Variants of an antibody Fv against ribonuclease P protein component 4

The target was ribonuclease P protein component 4 from the TACK group: MPSGHIHDMKEVREIAERNIRELLDLALKIFHKDRELARRYVDMAFRIAMKTRTRIPKEYKRLVCRKCRNLLIPGVNCRVRLQPRREPHVVVTCLNCGRMVRYLIKRRRKSSMEPLTETKS

The starting design was this antibody Fv: VH: EVQLVQSGAEVKKPGESLKISCKGSGYGFNYFAIGWVRQMPGKGLEWMGMIYPIIDDTRYSPSFQGQVTISADKSITTAYLQWSSLKASDTAMYYCARFPGKYVDNLDFPWGQGTLVTVSS VL: DIVMTQTPLSSPVTLGQPASISCRSSQSLLHSDGDTYLSWLQQRPGQPPRLLIYKVSNRESGVPDRFSGSGAGTDFTLKISRVEAEDVGVYYCMQNLQYPYTFGGGTKVEIK

Backbone model:
Amino acid sequence: MPSGHIHDMKEVREIAERNIRELLDLALKIFHKDRELARRYVDMAFRIAMKTRTRIPKEYKRLVCRKCRNLLIPGVNCRVRLQPRREPHVVVTCLNCGRMVRYLIKRRRKSSMEPLTETKS
Amino acid sequence: EVQLVQSGAEVKKPGESLKISCKGSGYGFNYFAIGWVRQMPGKGLEWMGMIYPIIDDTRYSPSFQGQVTISADKSITTAYLQWSSLKASDTAMYYCARFPGKYVDNLDFPWGQGTLVTVSS
Amino acid sequence: DIVMTQTPLSSPVTLGQPASISCRSSQSLLHSDGDTYLSWLQQRPGQPPRLLIYKVSNRESGVPDRFSGSGAGTDFTLKISRVEAEDVGVYYCMQNLQYPYTFGGGTKVEIK
Repeated sequence: MPSGHIHDMKEVREIAERNIRELLDLALKIFHKDRELARRYVDMAFRIAMKTRTRIPKEYKRLVCRKCRNLLIPGVNCRVRLQPRREPHVVVTCLNCGRMVRYLIKRRRKSSMEPLTETKS
Repeated sequence: EVQLVQSGAEVKKPGESLKISCKGSGYGFNYFAIGWVRQMPGKGLEWMGMIYPIIDDTRYSPSFQGQVTISADKSITTAYLQWSSLKASDTAMYYCARFPGKYVDNLDFPWGQGTLVTVSS
Repeated sequence: DIVMTQTPLSSPVTLGQPASISCRSSQSLLHSDGDTYLSWLQQRPGQPPRLLIYKVSNRESGVPDRFSGSGAGTDFTLKISRVEAEDVGVYYCMQNLQYPYTFGGGTKVEIK
């Protein structure tokens, strides 16, 4: 296999990741003015990710609905509910398509982004 | 621990500018609205406006539209309230708070400690 | 703008006796999602406000069960079943149904 093929695939993924970030940033910027355009930018980002086998960057994963490809903005177009029983977790529900995602609360774990919600004291 | 820490008290003269701050920590600051509330001496609470940092959405009460500027710096998780020209009637306590949005269940409503602004000649 | 009207302006009460605070909104606070966006806040002397009740009747974590909220549409009530010394302060209703968010004028609860 030519070594240029491996280099080309790495470069393609780096360009794709940059384009995905730009589209998702545009979606966030326009969201309060035009929600359908924001959805189209998210959809474009997903199509690039699929075509190039590139992952959505981790800092955007909780901001997008994988089913309907809308942005998920807490208190605007998704429901956020803390369920404190047994194993505390956060339930995020997309209000456009009804998809639910559950996040376990890990008290000591810190990611590159703050949790979307905090446990009530 | 969720915290909103405001900048310190200010003593100013009419006509001077001022920018006060509210730094959030312990939660996903950029993903929730931060609002500003005025409380004039011996008076009730007045919602001045808010910013939703991640979508760059700023809203003002009609009473404060054009009177103040609300902004945020996402990189340091800080919201700001600023006046271009203070009046004696701006003398008040100013609070920042993470206002609960619609579709949010069982999530707290943290307030900053307040910033006293005194404007006198 | 949704106008929030609180009564009474002042509620002096004997320790251990109930207190009742009314809040009326100029329009319904019921949202099409089925929730009613009315909250109650407490501001103790020298302190920032804190949340007591959200969505009419839900107590915030750490709020004693002597506090209860009720109501629907445009008429809401906060009750304190047995007033304690630590309950002294000003109580506000707030709507977060639509911008601008608005507060009631406040009700001062004090011990007589």

Binder residues carry the prefix H: or L: for the heavy or light chain, and target residues carry none. Numbering runs sequentially along each chain and follows no antibody scheme. All structures and effects on binding were computed, not measured.

The site centred on the target's Ile73 to Val76 loop, flanked by the helical residues Leu28, Phe31, His32 and Leu63 and by a strand running from Cys78 to Leu82. In the starting model, CDR-H2 lay against the loop and the Leu28 helix, while CDR-H3 ran along the strand. CDR-H1 reached Leu63, Pro74 and the C-terminal tail around Leu116. Each mutant was built on, and compared with, the best design so far, called the working design.

Grafting H:Ile54 to Asp onto the starting design greatly loosened its predicted grip on the target. This CDR-H2 isoleucine had rested against Leu28, and with aspartate the complex could not be modelled reliably. A likely reason was the cost of stripping water from a carboxylate beside a leucine, which offers no polar partner in return.

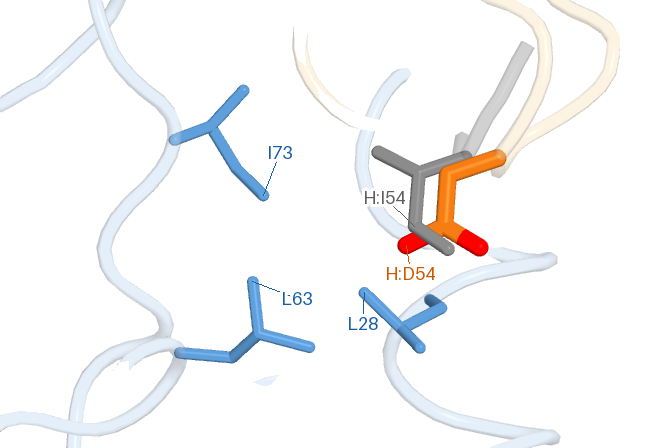
H:Ile54 to Asp, laid onto the earlier pose near Leu28, Leu63 and Ile73, with the old side chain gray, the new one orange and target residues blue. Here and below, any dashes link polar atoms that lie close in one sampled model; only those that persist from model to model count as bonds in the text.

After H:Asp56 to Ser, H:Asp57 to His and L:Asp33 to Lys, the modelled interface was plausibly as stable as before. The pose moved, and CDR-H2 position 56 lost its backbone hydrogen bond to His32, while H:His57 lay against His32 as the aspartate had. In CDR-L1, position 33 exchanged a glancing contact with Arg79 for one with Leu95. These carboxylates seemed dispensable as a group, but the mutations were not kept.

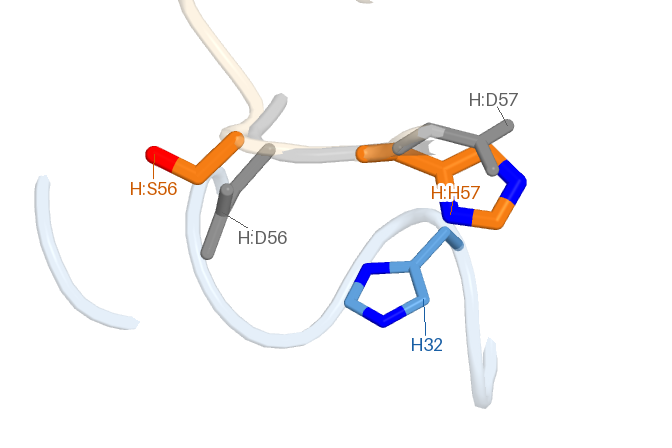
H:Asp57 to His and H:Asp56 to Ser beside the target's His32.

Predicted affinity after H:Ile55 to Trp was sharply reduced. The CDR-H2 isoleucine had nestled among Leu28, Phe31 and Ile73, and the mutant gave no trustworthy binding geometry. Tryptophan is hydrophobic too, so its much greater bulk was the probable difficulty.

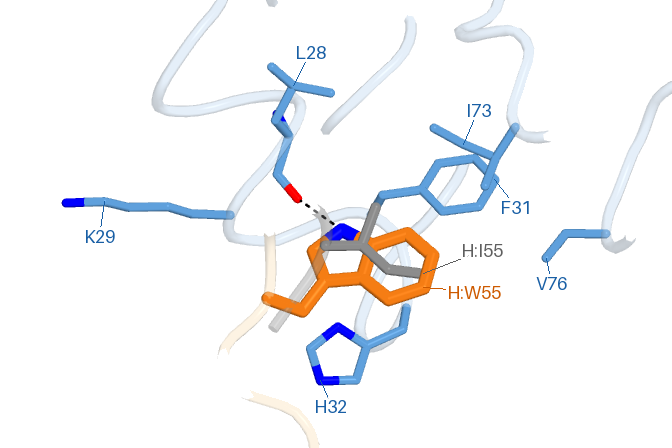
H:Ile55 to Trp among Leu28, Lys29, Phe31, His32, Ile73 and Val76.

Introducing H:Tyr52 to Gln, H:Asp57 to Glu and H:Asp108 to Glu greatly improved the computed grip. In CDR-H2, the tyrosine had leaned on Ile73 and hydrogen-bonded to the Pro74 backbone, whereas glutamine only grazed them. Position 57 stayed against His32. In CDR-H3, position 108 went from brushing Lys120 to lying against Lys110 and Ser111.

The Fv also resettled, with H:Tyr31 gaining contact with Pro74 and hydrogen bonds to the backbones of Arg62 and Leu72. That repositioning may have mattered more than the local changes, though no single mutation could be credited. This mutant became the working design.

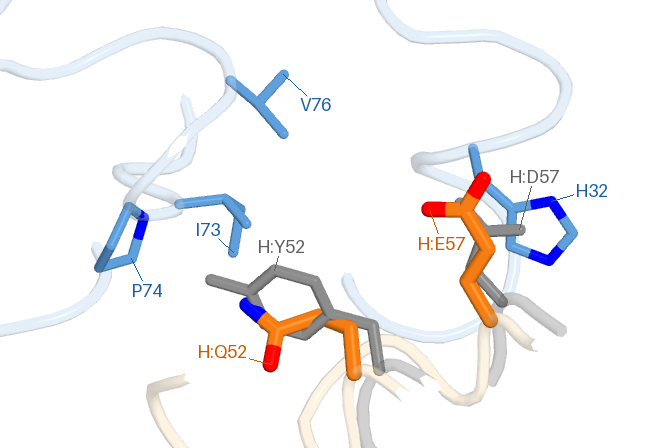
H:Tyr52 to Gln and H:Asp57 to Glu with His32, Ile73, Pro74 and Val76.

The interface after H:Ile55 to Tyr was predicted to be far less stable. Isoleucine had touched both Phe31 and Ile73, but tyrosine held only Ile73. The pose changed, and H:Tyr31 lost its new contacts with Arg62, Leu72 and Pro74. As with tryptophan, a large ring apparently did not fit, and the disturbance reached the neighbouring CDR.

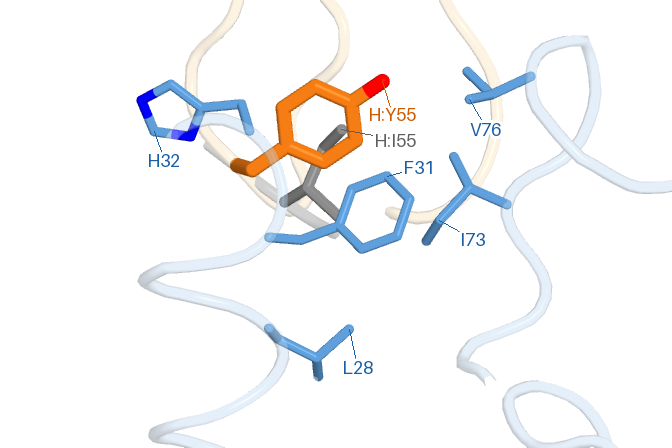
H:Ile55 to Tyr with Leu28, Phe31, His32, Ile73 and Val76.

Computed affinity after H:Ile54 to Val was essentially unchanged. Valine met Leu28 and Leu63 just as isoleucine did, suggesting that a branched hydrophobic side chain one carbon smaller was enough. The working design retained isoleucine.

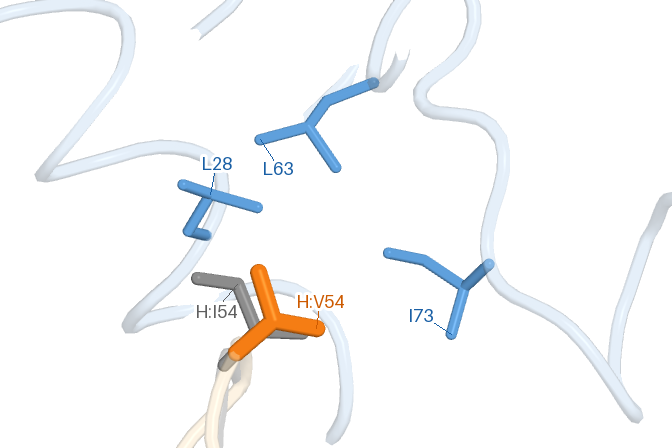
H:Ile54 to Val near Leu28, Leu63 and Ile73.

Grafting on H:Glu57 to Thr, H:Asp105 to Tyr and L:Ser61 to Ile loosened the predicted grip. In CDR-H3, H:Tyr105 preserved the backbone hydrogen bonds with Val80 and Leu82 and lay against Arg79 and Arg81, but could not replace the aspartate's salt bridge to Arg79. H:Thr57 scarcely reached His32, and CDR-L2 position 61 lost its faint contact with Lys110.

In the altered pose, the salt bridge from L:Asp35 to Arg79 also went, as did the hydrogen bonds from H:Tyr31. Gains elsewhere, including a salt bridge from H:Arg98 to Glu118, did not compensate. Removing an acid beside the arginines was a plausible cause, but that mutation was never tested alone.

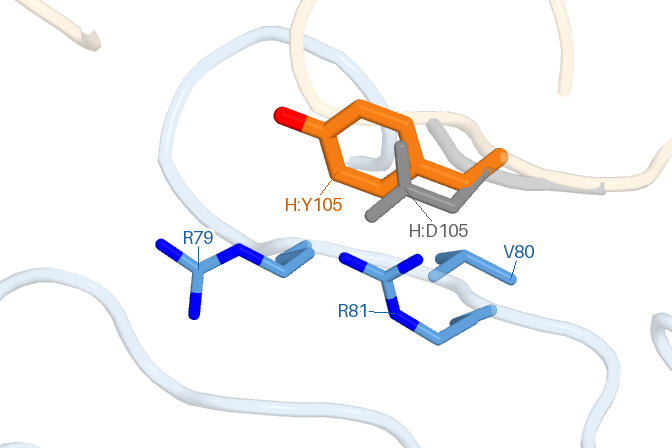
H:Asp105 to Tyr alongside Arg79, Val80 and Arg81.

After H:Gly101 to Gln, the modelled interface was plausibly more stable. This CDR-H3 glycine had only skimmed Gly75, whereas glutamine reached out to hydrogen-bond with the Pro74 backbone. As the pose adjusted, H:Tyr31 met Leu116, H:Val104 met Pro74 and H:Leu107 met Leu82. The hydrogen bond from H:Tyr31 to Arg62 and the salt bridge from L:Asp35 to Arg79 were lost. An amide suits an available backbone carbonyl, although the added hydrophobic contact may have mattered as much. The mutation was carried into the working design.

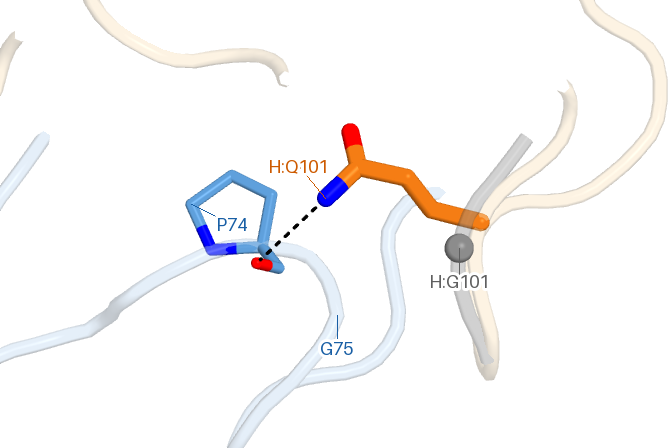
H:Gly101 to Gln beside Pro74 and Gly75.

Expected affinity after H:Ile54 to Met was reduced. Methionine still touched Leu28 and Leu63, and H:Gln52 gained contact with Ile73, but both H:Gln52 and H:Gln101 lost their hydrogen bonds to Pro74. The longer, unbranched side chain perhaps seated the loops less precisely than isoleucine or valine.

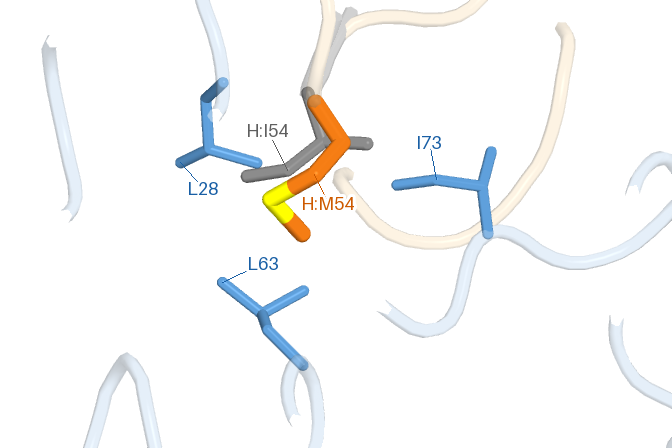
H:Ile54 to Met near Leu28, Leu63 and Ile73.

Putting H:Tyr103 to Arg into the working design greatly loosened its computed grip. The CDR-H3 tyrosine had lain across Gly75, Val76, Arg79 and Leu95, its backbone paired with Val80. Arginine kept most of this and hydrogen-bonded to the Val76 backbone, but brought a positive charge close to Arg79. H:Asp105 lost its salt bridge to Arg79, and H:Leu107 came off Leu82. Repulsion probably outweighed the new bond, since a neutral ring can cover an arginine without that penalty.

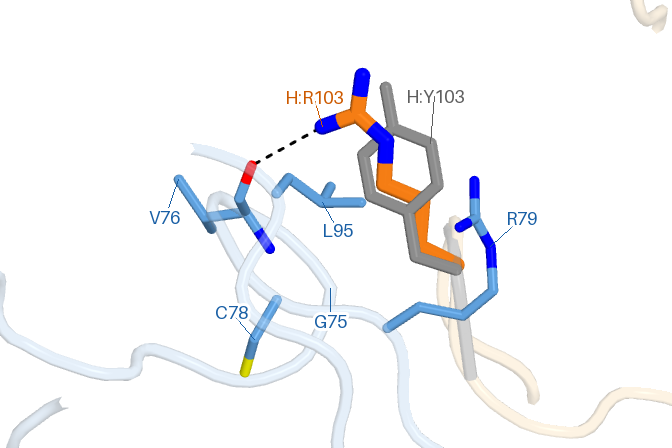
H:Tyr103 to Arg with Gly75, Val76, Cys78, Arg79 and Leu95.

The interface after H:Tyr31 to Arg was predicted to be less stable. In CDR-H1, arginine retained the tyrosine's contacts with Leu63 and Pro74 but gave up Leu116 and approached Arg62. The Fv moved, and H:Phe32 parted from Val80. Here too, a cation seemed poorly suited to a surface with its own arginine.

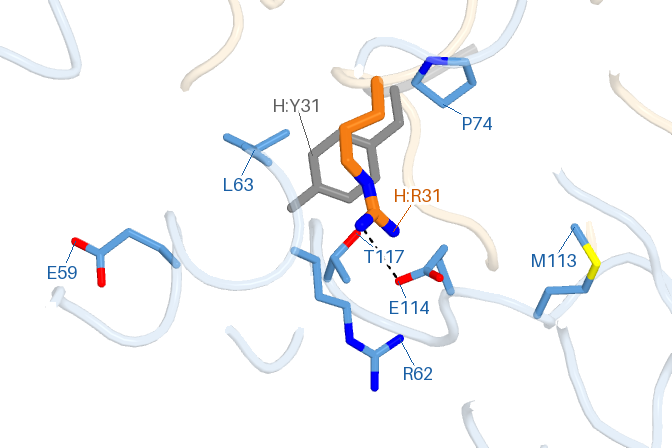
H:Tyr31 to Arg with Glu59, Arg62, Leu63, Pro74, Met113, Glu114 and Thr117.

Predicted affinity after H:Ile55 to Ser fell steeply. Where isoleucine had sat against Phe31 and Ile73, serine only brushed Leu28 and Ile73. In the new pose H:Ile54 reached Pro74, but H:Tyr31 left Leu63 and Leu116, and H:Phe32 left Pro74. A small polar group presumably could not cover this hydrophobic patch.

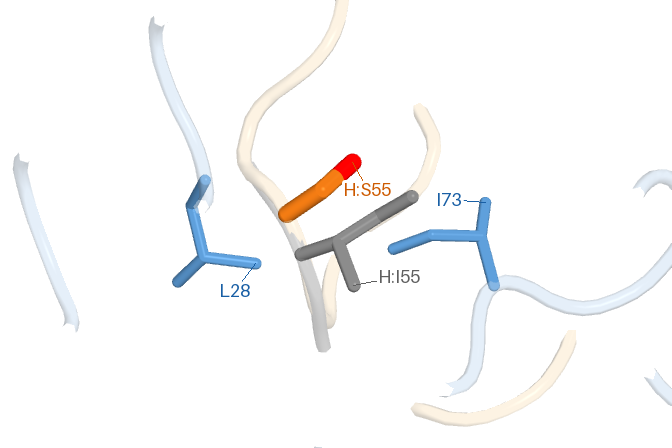
H:Ile55 to Ser near Leu28 and Ile73, with the old binder laid onto the new pose.

Grafting on H:Phe99 to Leu, H:Glu108 to Asp and L:Val56 to Ala left the predicted grip about the same. Neither CDR-H3 position 99 nor CDR-L2 position 56 engaged the target consistently, before or after. Position 108 switched from Lys120 to Lys110 as the pose moved, so either acid found a lysine. H:Phe32 gained Met113, H:Tyr31 lost Leu116, and H:Gln101 lost its bond to Pro74, suggesting that this bond was not indispensable. The working design stayed as it was.

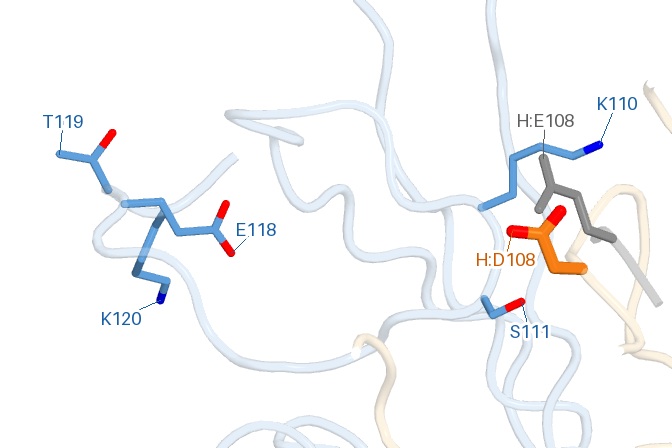
H:Glu108 to Asp with Lys110, Ser111, Glu118, Thr119 and Lys120.

After H:Leu107 to Asn, the modelled interface was far less stable. The CDR-H3 leucine had bridged Leu82 on the strand and Thr117 in the tail, while asparagine made no lasting contact. CDR-H1 ended up displaced too: H:Tyr31 traded Leu63 and Leu116 for Arg62, Val80 and Val92, and H:Phe32 lost Pro74. Leucine and asparagine are similar in size, which pointed to polarity as the cause.

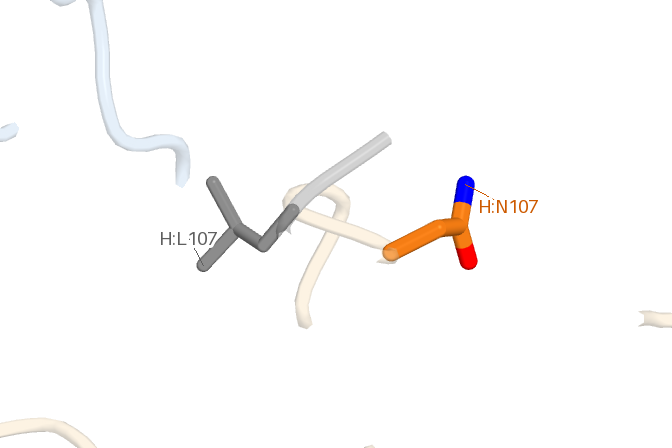
H:Leu107 to Asn, with the old binder laid onto the new pose and no target residue near enough to draw.

Computed affinity after H:Gly28 to Tyr, H:Phe29 to Lys and H:Ile55 to Glu was greatly reduced. No dependable pose emerged. In CDR-H1, the glycine had formed backbone hydrogen bonds with Pro115 and Leu116, while the phenylalanine had no persistent target contact. Replacing the isoleucine with a charge beside Phe31 and Ile73 was a natural suspect, but the other mutations could also have distorted CDR-H1.

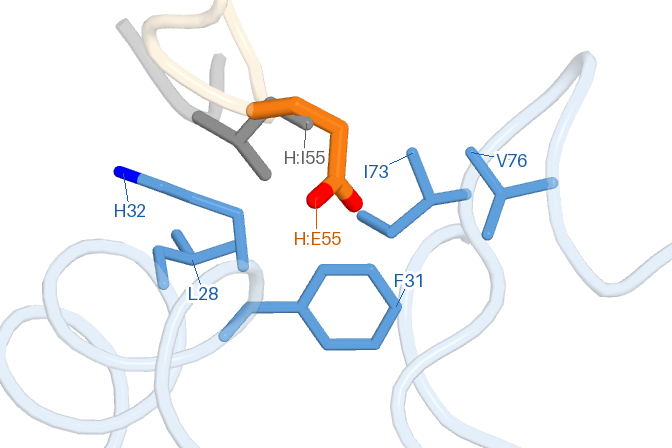
H:Ile55 to Glu, laid onto the earlier pose among Leu28, Phe31, His32, Ile73 and Val76.

Introducing H:Ile55 to Leu loosened the predicted grip. Leucine retained the contacts with Phe31 and Ile73, though H:Gln52 lost its hydrogen bond to Pro74. The penalty was milder than for the other replacements here. Because the two residues are isomers, it suggested that even the position of the branch mattered.

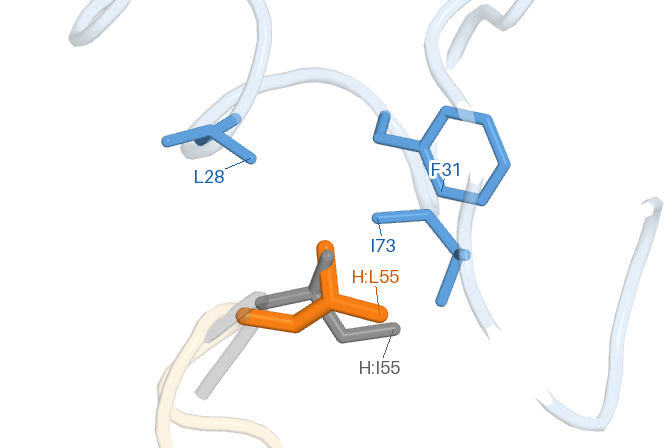
H:Ile55 to Leu with Leu28, Phe31 and Ile73.

The computed interface after H:Arg98 to Tyr was plausibly less stable. Neither residue, at the base of CDR-H3, held a steady contact with the target, so direct contacts did not explain the result. The pose nevertheless changed: H:Tyr27 gained Val90 and Ile105, H:Tyr31 moved from Leu63 and Leu116 to Val80, and H:Phe32 lost Pro74. The arginine may have supported the loops from within the Fv.

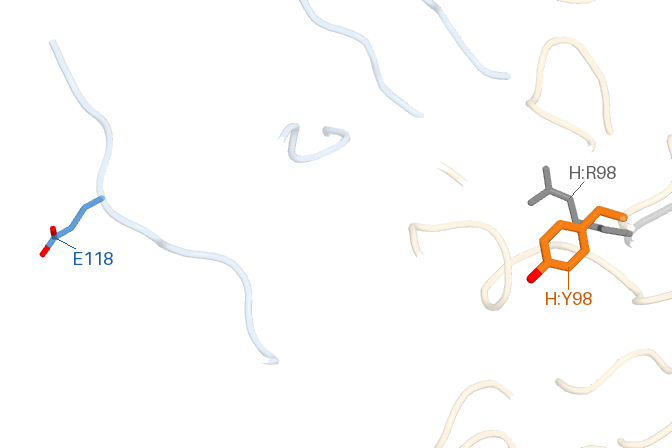
H:Arg98 to Tyr with the target's Glu118.

The best design overall carried H:Tyr52 to Gln, H:Asp57 to Glu, H:Gly101 to Gln and H:Asp108 to Glu, and was predicted to bind far better than the start, with a confidently modelled interface.

Its sequence was: VH: EVQLVQSGAEVKKPGESLKISCKGSGYGFNYFAIGWVRQMPGKGLEWMGMIQPIIDETRYSPSFQGQVTISADKSITTAYLQWSSLKASDTAMYYCARFPQKYVDNLEFPWGQGTLVTVSS VL: DIVMTQTPLSSPVTLGQPASISCRSSQSLLHSDGDTYLSWLQQRPGQPPRLLIYKVSNRESGVPDRFSGSGAGTDFTLKISRVEAEDVGVYYCMQNLQYPYTFGGGTKVEIK

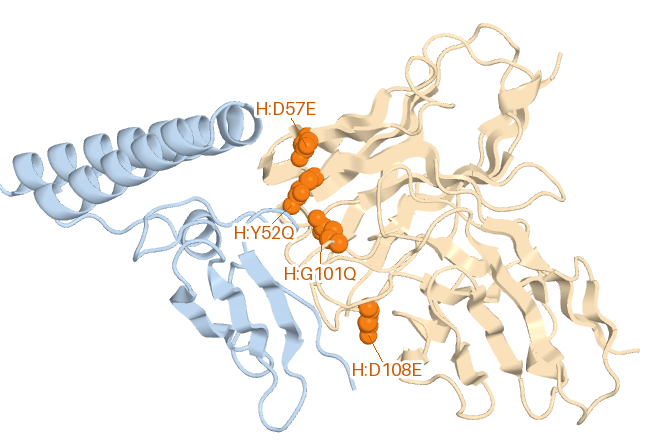
The whole final complex, with the target pale blue, the binder pale orange and the side chains that differ from the start as orange spheres.

The predictions favoured a binder that relied on its heavy chain and met the target's helices with compact, branched hydrophobic side chains. That meant isoleucine or valine at H:54, against Leu28 and Leu63, and specifically isoleucine at H:55, against Phe31 and Ile73. Along the strand, they favoured CDR-H3 backbone pairing with Val80 and Leu82, with tyrosine at H:103, leucine at H:107 and, less certainly, an acid at H:105 for Arg79 and Arg81. Around Pro74, they favoured tyrosine at H:31 and glutamine at H:101. Glutamine at H:52 and glutamate at H:57 and H:108 were supported only as a set.

They disfavoured charge or extra length at H:54, large rings or small polar groups at H:55, a polar residue at H:107, and positive charge beside Arg62 or Arg79. They also argued for keeping H:Arg98, even though it made no steady contact with the target in the best design.